Interviewer: The starting design is a nanobody against tRNA (uracil-5)-methyltransferase from Gammaproteobacteria, possibly just one domain of it.

Target: MMAPFSDLVPEVFRSPVSHYRMRAEFRIWHDGDDLYHIIFDQQTKSRIRVDSFPAASELINQLMTAMIAGVRNNPVLRHKLFQIDYLTTLSNQAVVSLLYHKKLDDEWRQEAEALRDALRAQNLNVHLIGRATKTKIELDQDYIDERLPVAGKEMIYRQVENSFTQPNAAMNIQMLEWALDVTKGSKGDLLELYCGNGNFSLALARNFDRVLATEIAKAVGCCCAIQHRS

Starting design: QVQLVESGGGLVQAGGSLRLSCAASGSTDDIIEMGWYRQAPGKQRELVAAIMVFGSTEYGDFVKGRFTISRGNAKNTVYLQMNSLSVEDTAVYYCAAFSFLEDGTQKEYWGQGTQVTVSS

Predicted starting complex, target first:
Amino acid sequence: MMAPFSDLVPEVFRSPVSHYRMRAEFRIWHDGDDLYHIIFDQQTKSRIRVDSFPAASELINQLMTAMIAGVRNNPVLRHKLFQIDYLTTLSNQAVVSLLYHKKLDDEWRQEAEALRDALRAQNLNVHLIGRATKTKIELDQDYIDERLPVAGKEMIYRQVENSFTQPNAAMNIQMLEWALDVTKGSKGDLLELYCGNGNFSLALARNFDRVLATEIAKAVGCCCAIQHRS
Amino acid sequence: QVQLVESGGGLVQAGGSLRLSCAASGSTDDIIEMGWYRQAPGKQRELVAAIMVFGSTEYGDFVKGRFTISRGNAKNTVYLQMNSLSVEDTAVYYCAAFSFLEDGTQKEYWGQGTQVTVSS
Repeated sequence: MMAPFSDLVPEVFRSPVSHYRMRAEFRIWHDGDDLYHIIFDQQTKSRIRVDSFPAASELINQLMTAMIAGVRNNPVLRHKLFQIDYLTTLSNQAVVSLLYHKKLDDEWRQEAEALRDALRAQNLNVHLIGRATKTKIELDQDYIDERLPVAGKEMIYRQVENSFTQPNAAMNIQMLEWALDVTKGSKGDLLELYCGNGNFSLALARNFDRVLATEIAKAVGCCCAIQHRS
Repeated sequence: QVQLVESGGGLVQAGGSLRLSCAASGSTDDIIEMGWYRQAPGKQRELVAAIMVFGSTEYGDFVKGRFTISRGNAKNTVYLQMNSLSVEDTAVYYCAAFSFLEDGTQKEYWGQGTQVTVSS
């Protein structure tokens, strides 16, 4: 009971019941000719096969099926593949990274381009990346733009592959709208430490005179922007 | 072939800390994951922490931020820093490594285990 220390009533925000995660990473397991995603399951305390993941976005689940279908019987694409990373947006774009313990060459690139084109023919708007030790091959690009409708404005955040992002886009919108509401009428300057891709700073700038945001990760596109309200 | 040697186990009082080490030797360039598992008597072996070759980590739910897995400079040694230990952490801790063989099949390797005993 919080009554002895506060008469404030907490606000409760609800996530969608399923499909709320916009990114997911899965180990790939080789079982003879078979190939599938696995995760560590905390209840059984073991690694289990997963062909779908209800917490992940619908696009991630579609890609899980399509990726295995395109890779399982392709001797170039499956060889020493140990992980697939999925990053998706509310605008149904995706960056999919295939992680290998081998060198990636022109043959790999040709097969990956064929897979990308086959996925796009299925209306899966995907950018593929190959990663190996000290090597990264981008077929197109390593980023996608997340578009969040926050309190009547569209906020655009560039999400770069292998960078931290808020995995639940619906909850991110609710957190930003709550923060905007509780800071309404504020004056002065905002300092945000560990801003990531500028998620809170960009949204909250409308409530403050100046904003300074800092981030130490070089791969994150943090904007140390100052925005003045007139 | 990969050989794993654990060290750093022992007896510690509740609330204390230990640091486990696992050194891999042999064909270590083919390792894609190293980690720590534990098994108490009569219990199933469970994941404590794992670290992938590209640096991502995973922890068992019971860790609750108390343990940290890290990789040494040579990438063939992993550490488990264990803080705020309790009696429930008493178990044999095993190092594991997962690698690809030359033919593309996956292989797992296990150490002999090191005993961690937490006294009340």

How does it sit?

Designer: Every structure and binding outcome here is computed, and none is measured. Numbering runs sequentially along each chain, without an antibody scheme.

All three binding loops converge on the target's F82: I32 from CDR1, M52, V53 and F54 from CDR2, and F100 from CDR3. The binder's E33 forms salt bridges with target R27 and R47, and its Q106 lies against target W29. The framework meets target F40, Q42 and K45. This is the initial working design, which each mutant must beat to replace.

Interviewer: Rank M52->L against the working design: which binds more strongly?

Designer: Neither; they look equivalent in the predictions, so M52 stays. Methionine rests against target R27 and F82, while the shorter leucine only grazes target R27 and Q83. That suggests methionine's packing here is not essential.

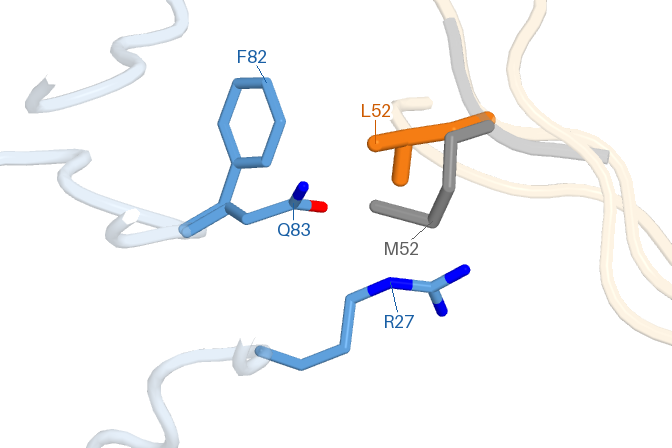
M52->L beside target R27, F82 and Q83, with the old side chain gray, the new one orange and target residues blue. In every panel, a dashed line is a polar contact in that particular model; the text follows the consensus of the predictions, so the two can differ.

Interviewer: Does I32->M reduce affinity for the target?

Designer: Yes, predicted affinity decreases. Isoleucine touches both F82 and H101 of the target, but methionine keeps only F82. A new contact between binder F100 and target L81 does not compensate. Both side chains are hydrophobic, so shape may be the issue, with flexible methionine spanning the two rings less well.

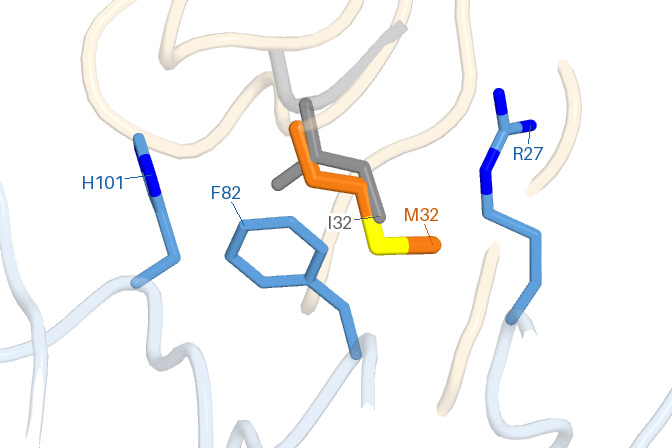
I32->M with target R27, F82 and H101.

Interviewer: True or false: F54->L costs some binding.

Designer: False; modelled binding is retained, but without a gain F54 stays. Leucine keeps the ring's contacts with target F82, L99, R131 and A132, missing only T133, so a smaller hydrophobe seems adequate. Elsewhere, binder D30 gains a salt bridge to target K80, while binder E58 leaves target F40 and binder Y59 loses its backbone hydrogen bond to target Q42.

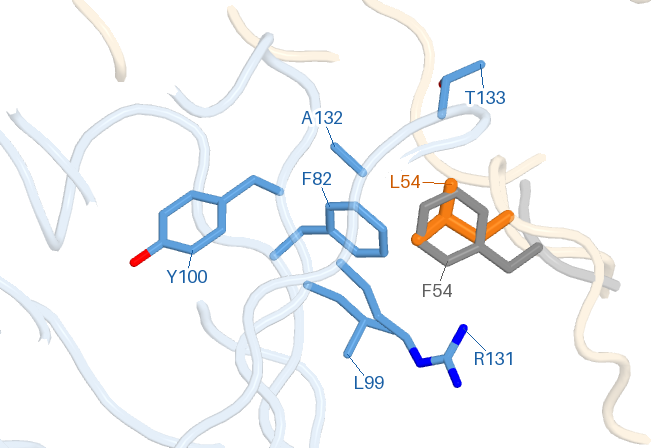
F54->L among target F82, L99, R131, A132 and T133.

Interviewer: After E33->Y, does binding go down?

Designer: Yes, it is predicted to fall sharply. Glutamate pairs with two positive target residues, R27 and R47. The mutant cannot be placed reliably, so it offers no contacts to read. A bulky, neutral ring probably cannot replace the negative charge beside those arginines.

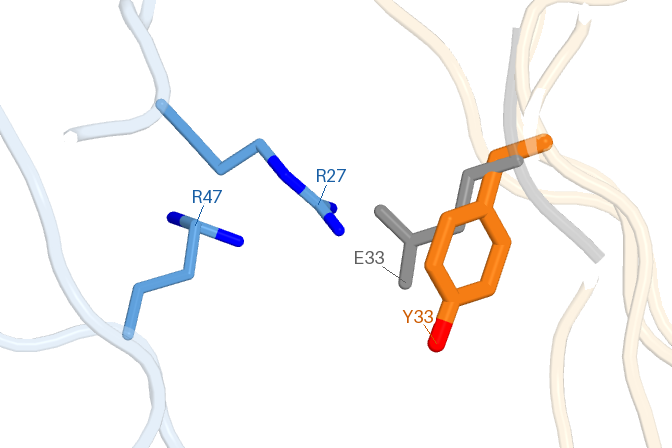
E33->Y with target R27 and R47.

Interviewer: What is the effect of F100->Y on binding?

Designer: Negative, by prediction. Phenylalanine lies against target H30, K80 and F82. Tyrosine keeps these and adds hydrogen bonds to target H30 and the L81 backbone, while binder E58 loses touch with target F40. The contacts don't readily explain the decline, and they show that extra hydrogen bonds need not improve a design.

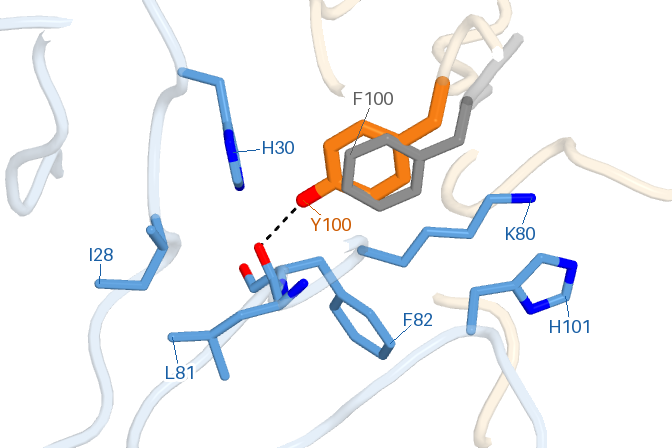
F100->Y among target H30, K80, L81 and F82.

Interviewer: Where does F100->V land relative to the working design?

Designer: Below it in computed binding. Valine keeps target K80 and F82 but trades H30 for H101, and the nanobody shifts. Binder Y37 picks up target K45, and binder E58 hydrogen-bonds to target Q42. Meanwhile binder E46, M52 and V53 lose their packing against target K45, R27 and F82, respectively. Valine may be too short to hold the original arrangement.

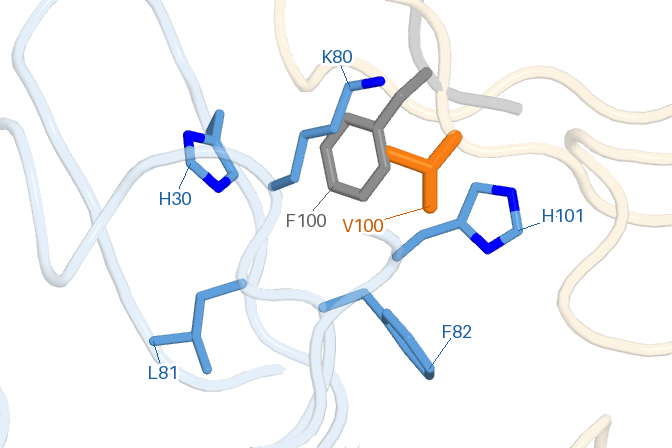
F100->V with target H30, K80, F82 and H101.

Interviewer: Which binds more strongly, the F100->L mutant or the working design?

Designer: The mutant is predicted to be stronger, and it becomes the working design. Leucine gives up the ring's contact with target F82 but keeps H30 and K80, and its backbone now hydrogen-bonds to K80. Binder D30 forms a salt bridge with that same lysine, and binder Y37 hydrogen-bonds to target R47, although binder E58 leaves target F40. Leucine may offer enough reach with less bulk, letting the loop settle.

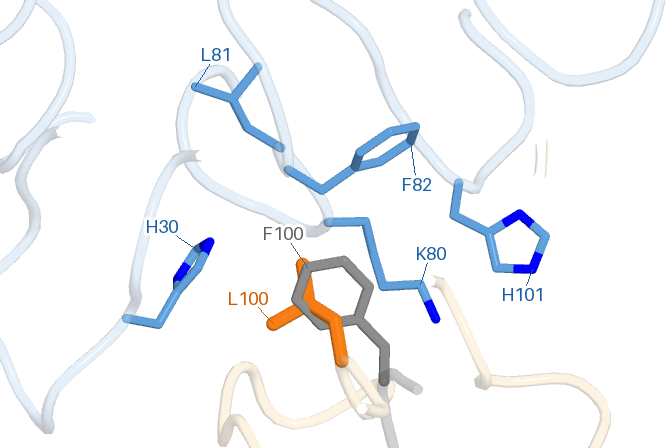
F100->L with target H30, K80, L81 and F82.

Interviewer: Does L100->R reduce affinity?

Designer: Yes, expected affinity drops steeply. Leucine fits against target H30 and K80, whereas the arginine mutant has no trustworthy placement. A long, positive side chain is plausibly a poor neighbour for that lysine.

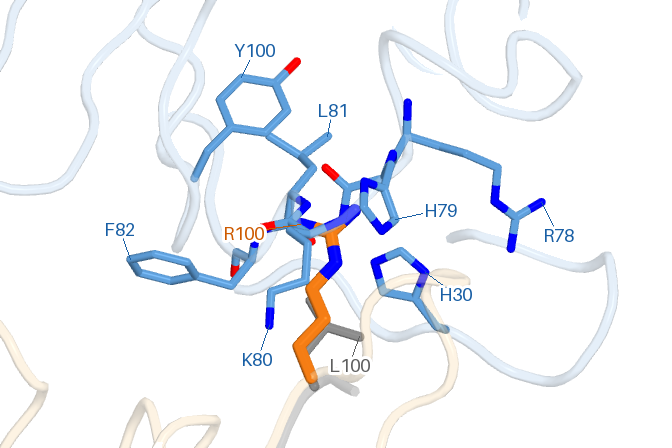
L100->R, laid onto the earlier design's pose, with target H30, R78, H79, K80 and F82.

Interviewer: True or false: Q106->L costs some binding.

Designer: True, a great deal of predicted binding is lost. This CDR3 glutamine leans on target W29 and hydrogen-bonds to the backbone of target H30. With leucine, the bound position is uncertain. Its side chain cannot make hydrogen bonds, which may be the reason.

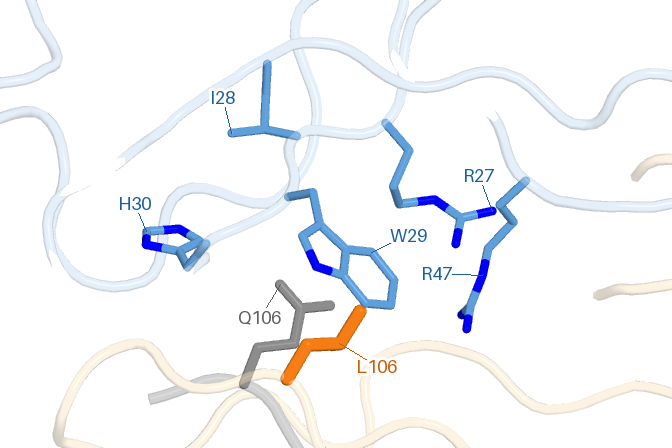
Q106->L with target R27, I28, W29, H30 and R47.

Interviewer: And after Q106->V, does binding go down?

Designer: Yes, far down in the predictions, again with no dependable model of the complex. Valine is shorter and also lacks the amide that glutamine offers the target's H30 backbone. Together, these mutants suggest that hydrophobic character alone is insufficient here, even beside a tryptophan.

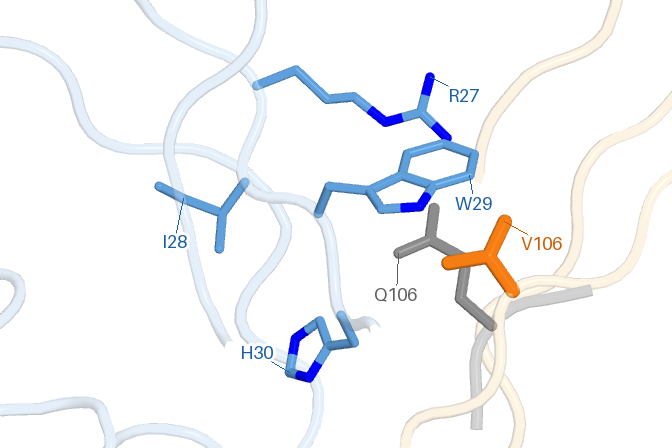
Q106->V with target R27, I28, W29 and H30.

Interviewer: With L100 in the binder, what is the effect of F54->L?

Designer: Positive for predicted binding, so L54 joins the working design. As before, leucine holds target F82, L99, R131 and A132 without T133, and binder Y59 loses its backbone bond to target Q42. This time binder V53 gains contact with target H101, and binder Q106 with target H30. The same edit is neutral alongside F100, so its value appears to depend on how the neighbouring loop sits.

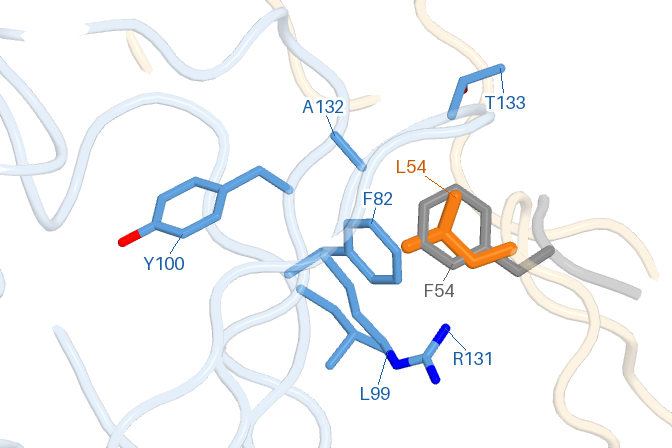
F54->L with target F82, L99, Y100, R131, A132 and T133.

Interviewer: Where does Y59->F land?

Designer: On par in modelled binding, and Y59 stays. Either ring at this CDR2 position merely brushes target Q42, so the hydroxyl seems to contribute little.

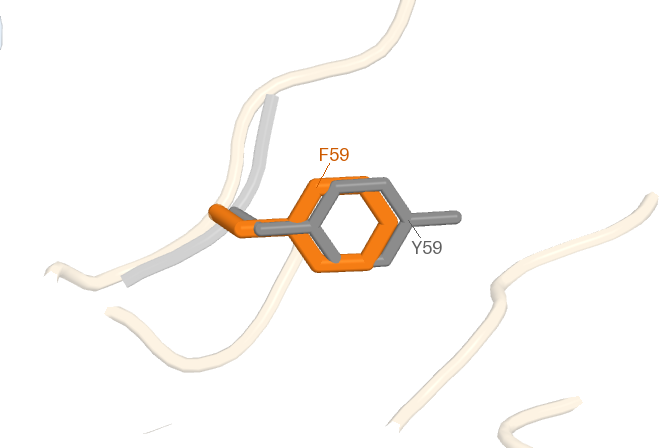
Y59->F, with no target residue near enough to be drawn.

Interviewer: Rank L100->S against the working design.

Designer: The working design is predicted to bind far more strongly. Leucine packs against target H30 and K80, while the serine mutant has no clear docking position. Serine still has the backbone atoms for the bond to K80, so the loss probably reflects the missing hydrophobic side chain.

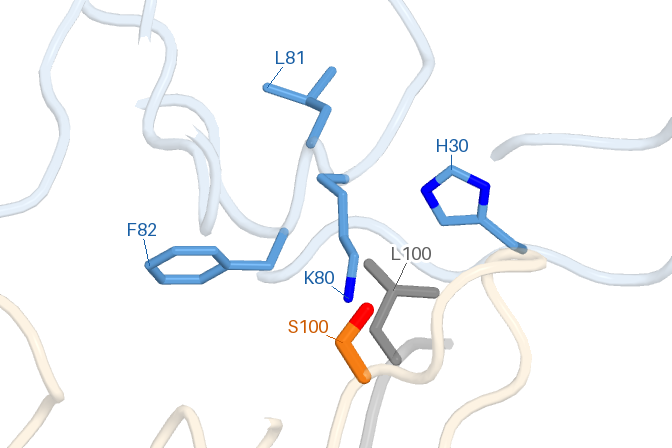
L100->S with target H30, K80, L81 and F82.

Interviewer: Does E102->Y reduce affinity?

Designer: Yes, computed affinity decreases greatly. In the working design, this CDR3 glutamate hydrogen-bonds to target H79 through both side chain and backbone. Tyrosine rests against the histidine but makes neither bond. Packing appears to be a poor substitute for polar pairing here.

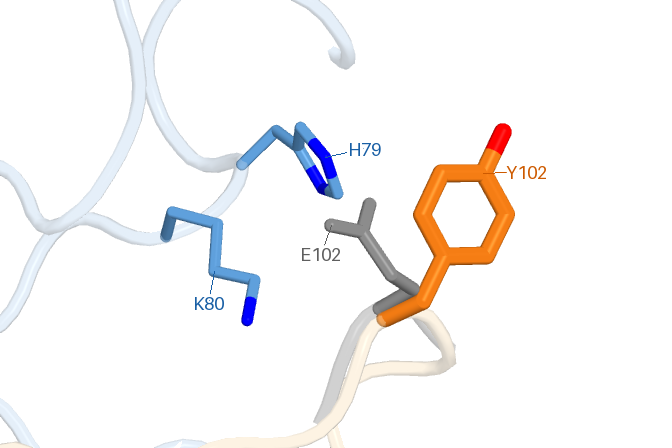
E102->Y with target H79 and K80.

Interviewer: True or false: L54->I costs some binding.

Designer: True, binding is predicted to weaken. Isoleucine keeps target L99 and A132 but loses F82 and R131. Further away, binder E33 loses its salt bridge to target R47, and binder E46 parts from target K45. New contacts from binder Y37 to target K45 and binder M52 to target Q83 don't make up for it. Unlike leucine and phenylalanine, isoleucine branches right next to the backbone, which may fit this patch badly.

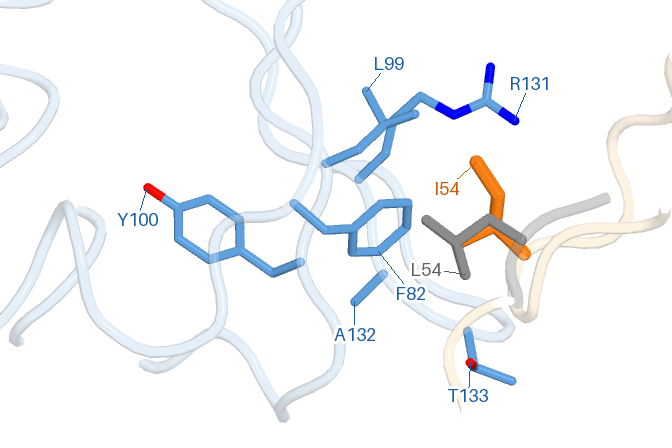
L54->I among target F82, L99, R131 and A132.

Interviewer: After L100->Y, does binding go down?

Designer: Yes, predicted binding goes down a long way. Tyrosine still touches target H30 and K80, but the backbone bond to K80 disappears, as do binder E102's hydrogen bonds to target H79. The larger ring may keep CDR3 from seating closely.

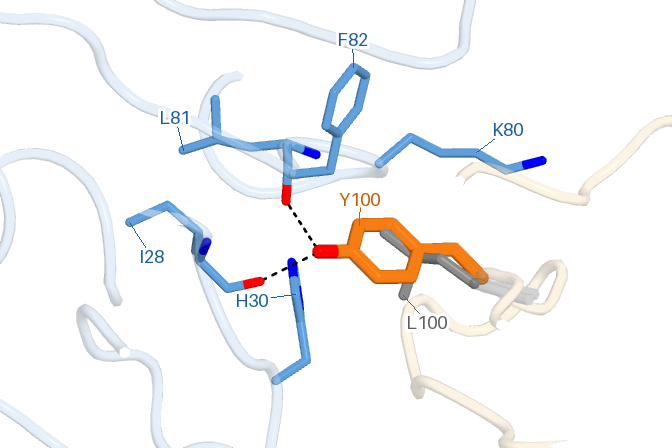
L100->Y with target I28, H30, K80, L81 and F82.

Interviewer: What does I32->Y do to binding?

Designer: The predicted effect is positive, and Y32 is carried forward. Tyrosine touches target F82 and H101, as isoleucine does. Around it, binder I31 gains a backbone hydrogen bond to target H101, binder L54 reaches target T133, and binder F98 meets target W29, though binder E102 loses its backbone bond to target H79. A flat ring may suit its two aromatic neighbours, maintaining the H101 contact that methionine lacks.

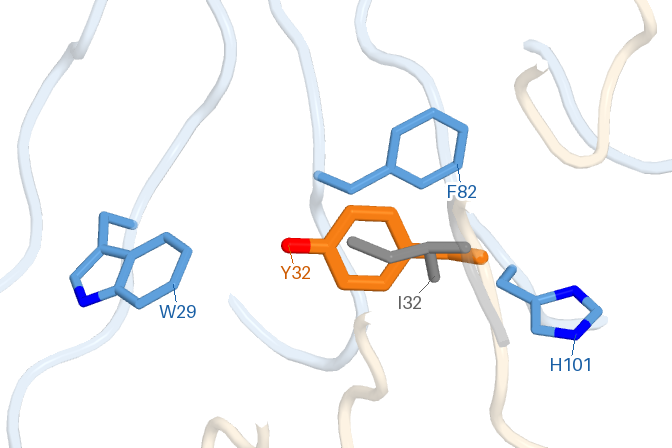
I32->Y with target W29, F82 and H101.

Interviewer: Which design is best overall?

Designer: The one carrying I32->Y, F54->L and F100->L. Its predicted binding is far better than the starting design's, and its interface is modelled with confidence.

Final design: QVQLVESGGGLVQAGGSLRLSCAASGSTDDIYEMGWYRQAPGKQRELVAAIMVLGSTEYGDFVKGRFTISRGNAKNTVYLQMNSLSVEDTAVYYCAAFSLLEDGTQKEYWGQGTQVTVSS

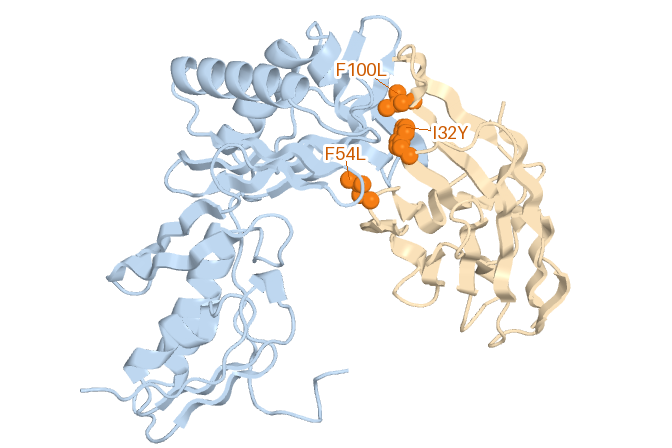
The whole final complex, with the target pale blue, the binder pale orange and the side chains that differ from the start as orange spheres.

Interviewer: What does this target want from a binder?

Designer: The predictions favor well-shaped hydrophobic packing around target F82. Among the residues tried, that means tyrosine at binder position 32 to span target F82 and H101, leucine at 100 against target H30 and K80, and, once that is present, leucine at 54 against target L99, R131 and A132.

They also favor keeping the surrounding polar partners: binder E33 for target R27 and R47, binder E102 for target H79, and binder Q106 for the target's H30 backbone. Binder positions 52 and 59 each tolerate the conservative edit tried.

They argue against swapping those polar residues for aromatic or aliphatic ones, against methionine at 32 or isoleucine at 54, and against short, positively charged or aromatic replacements for the binder's L100.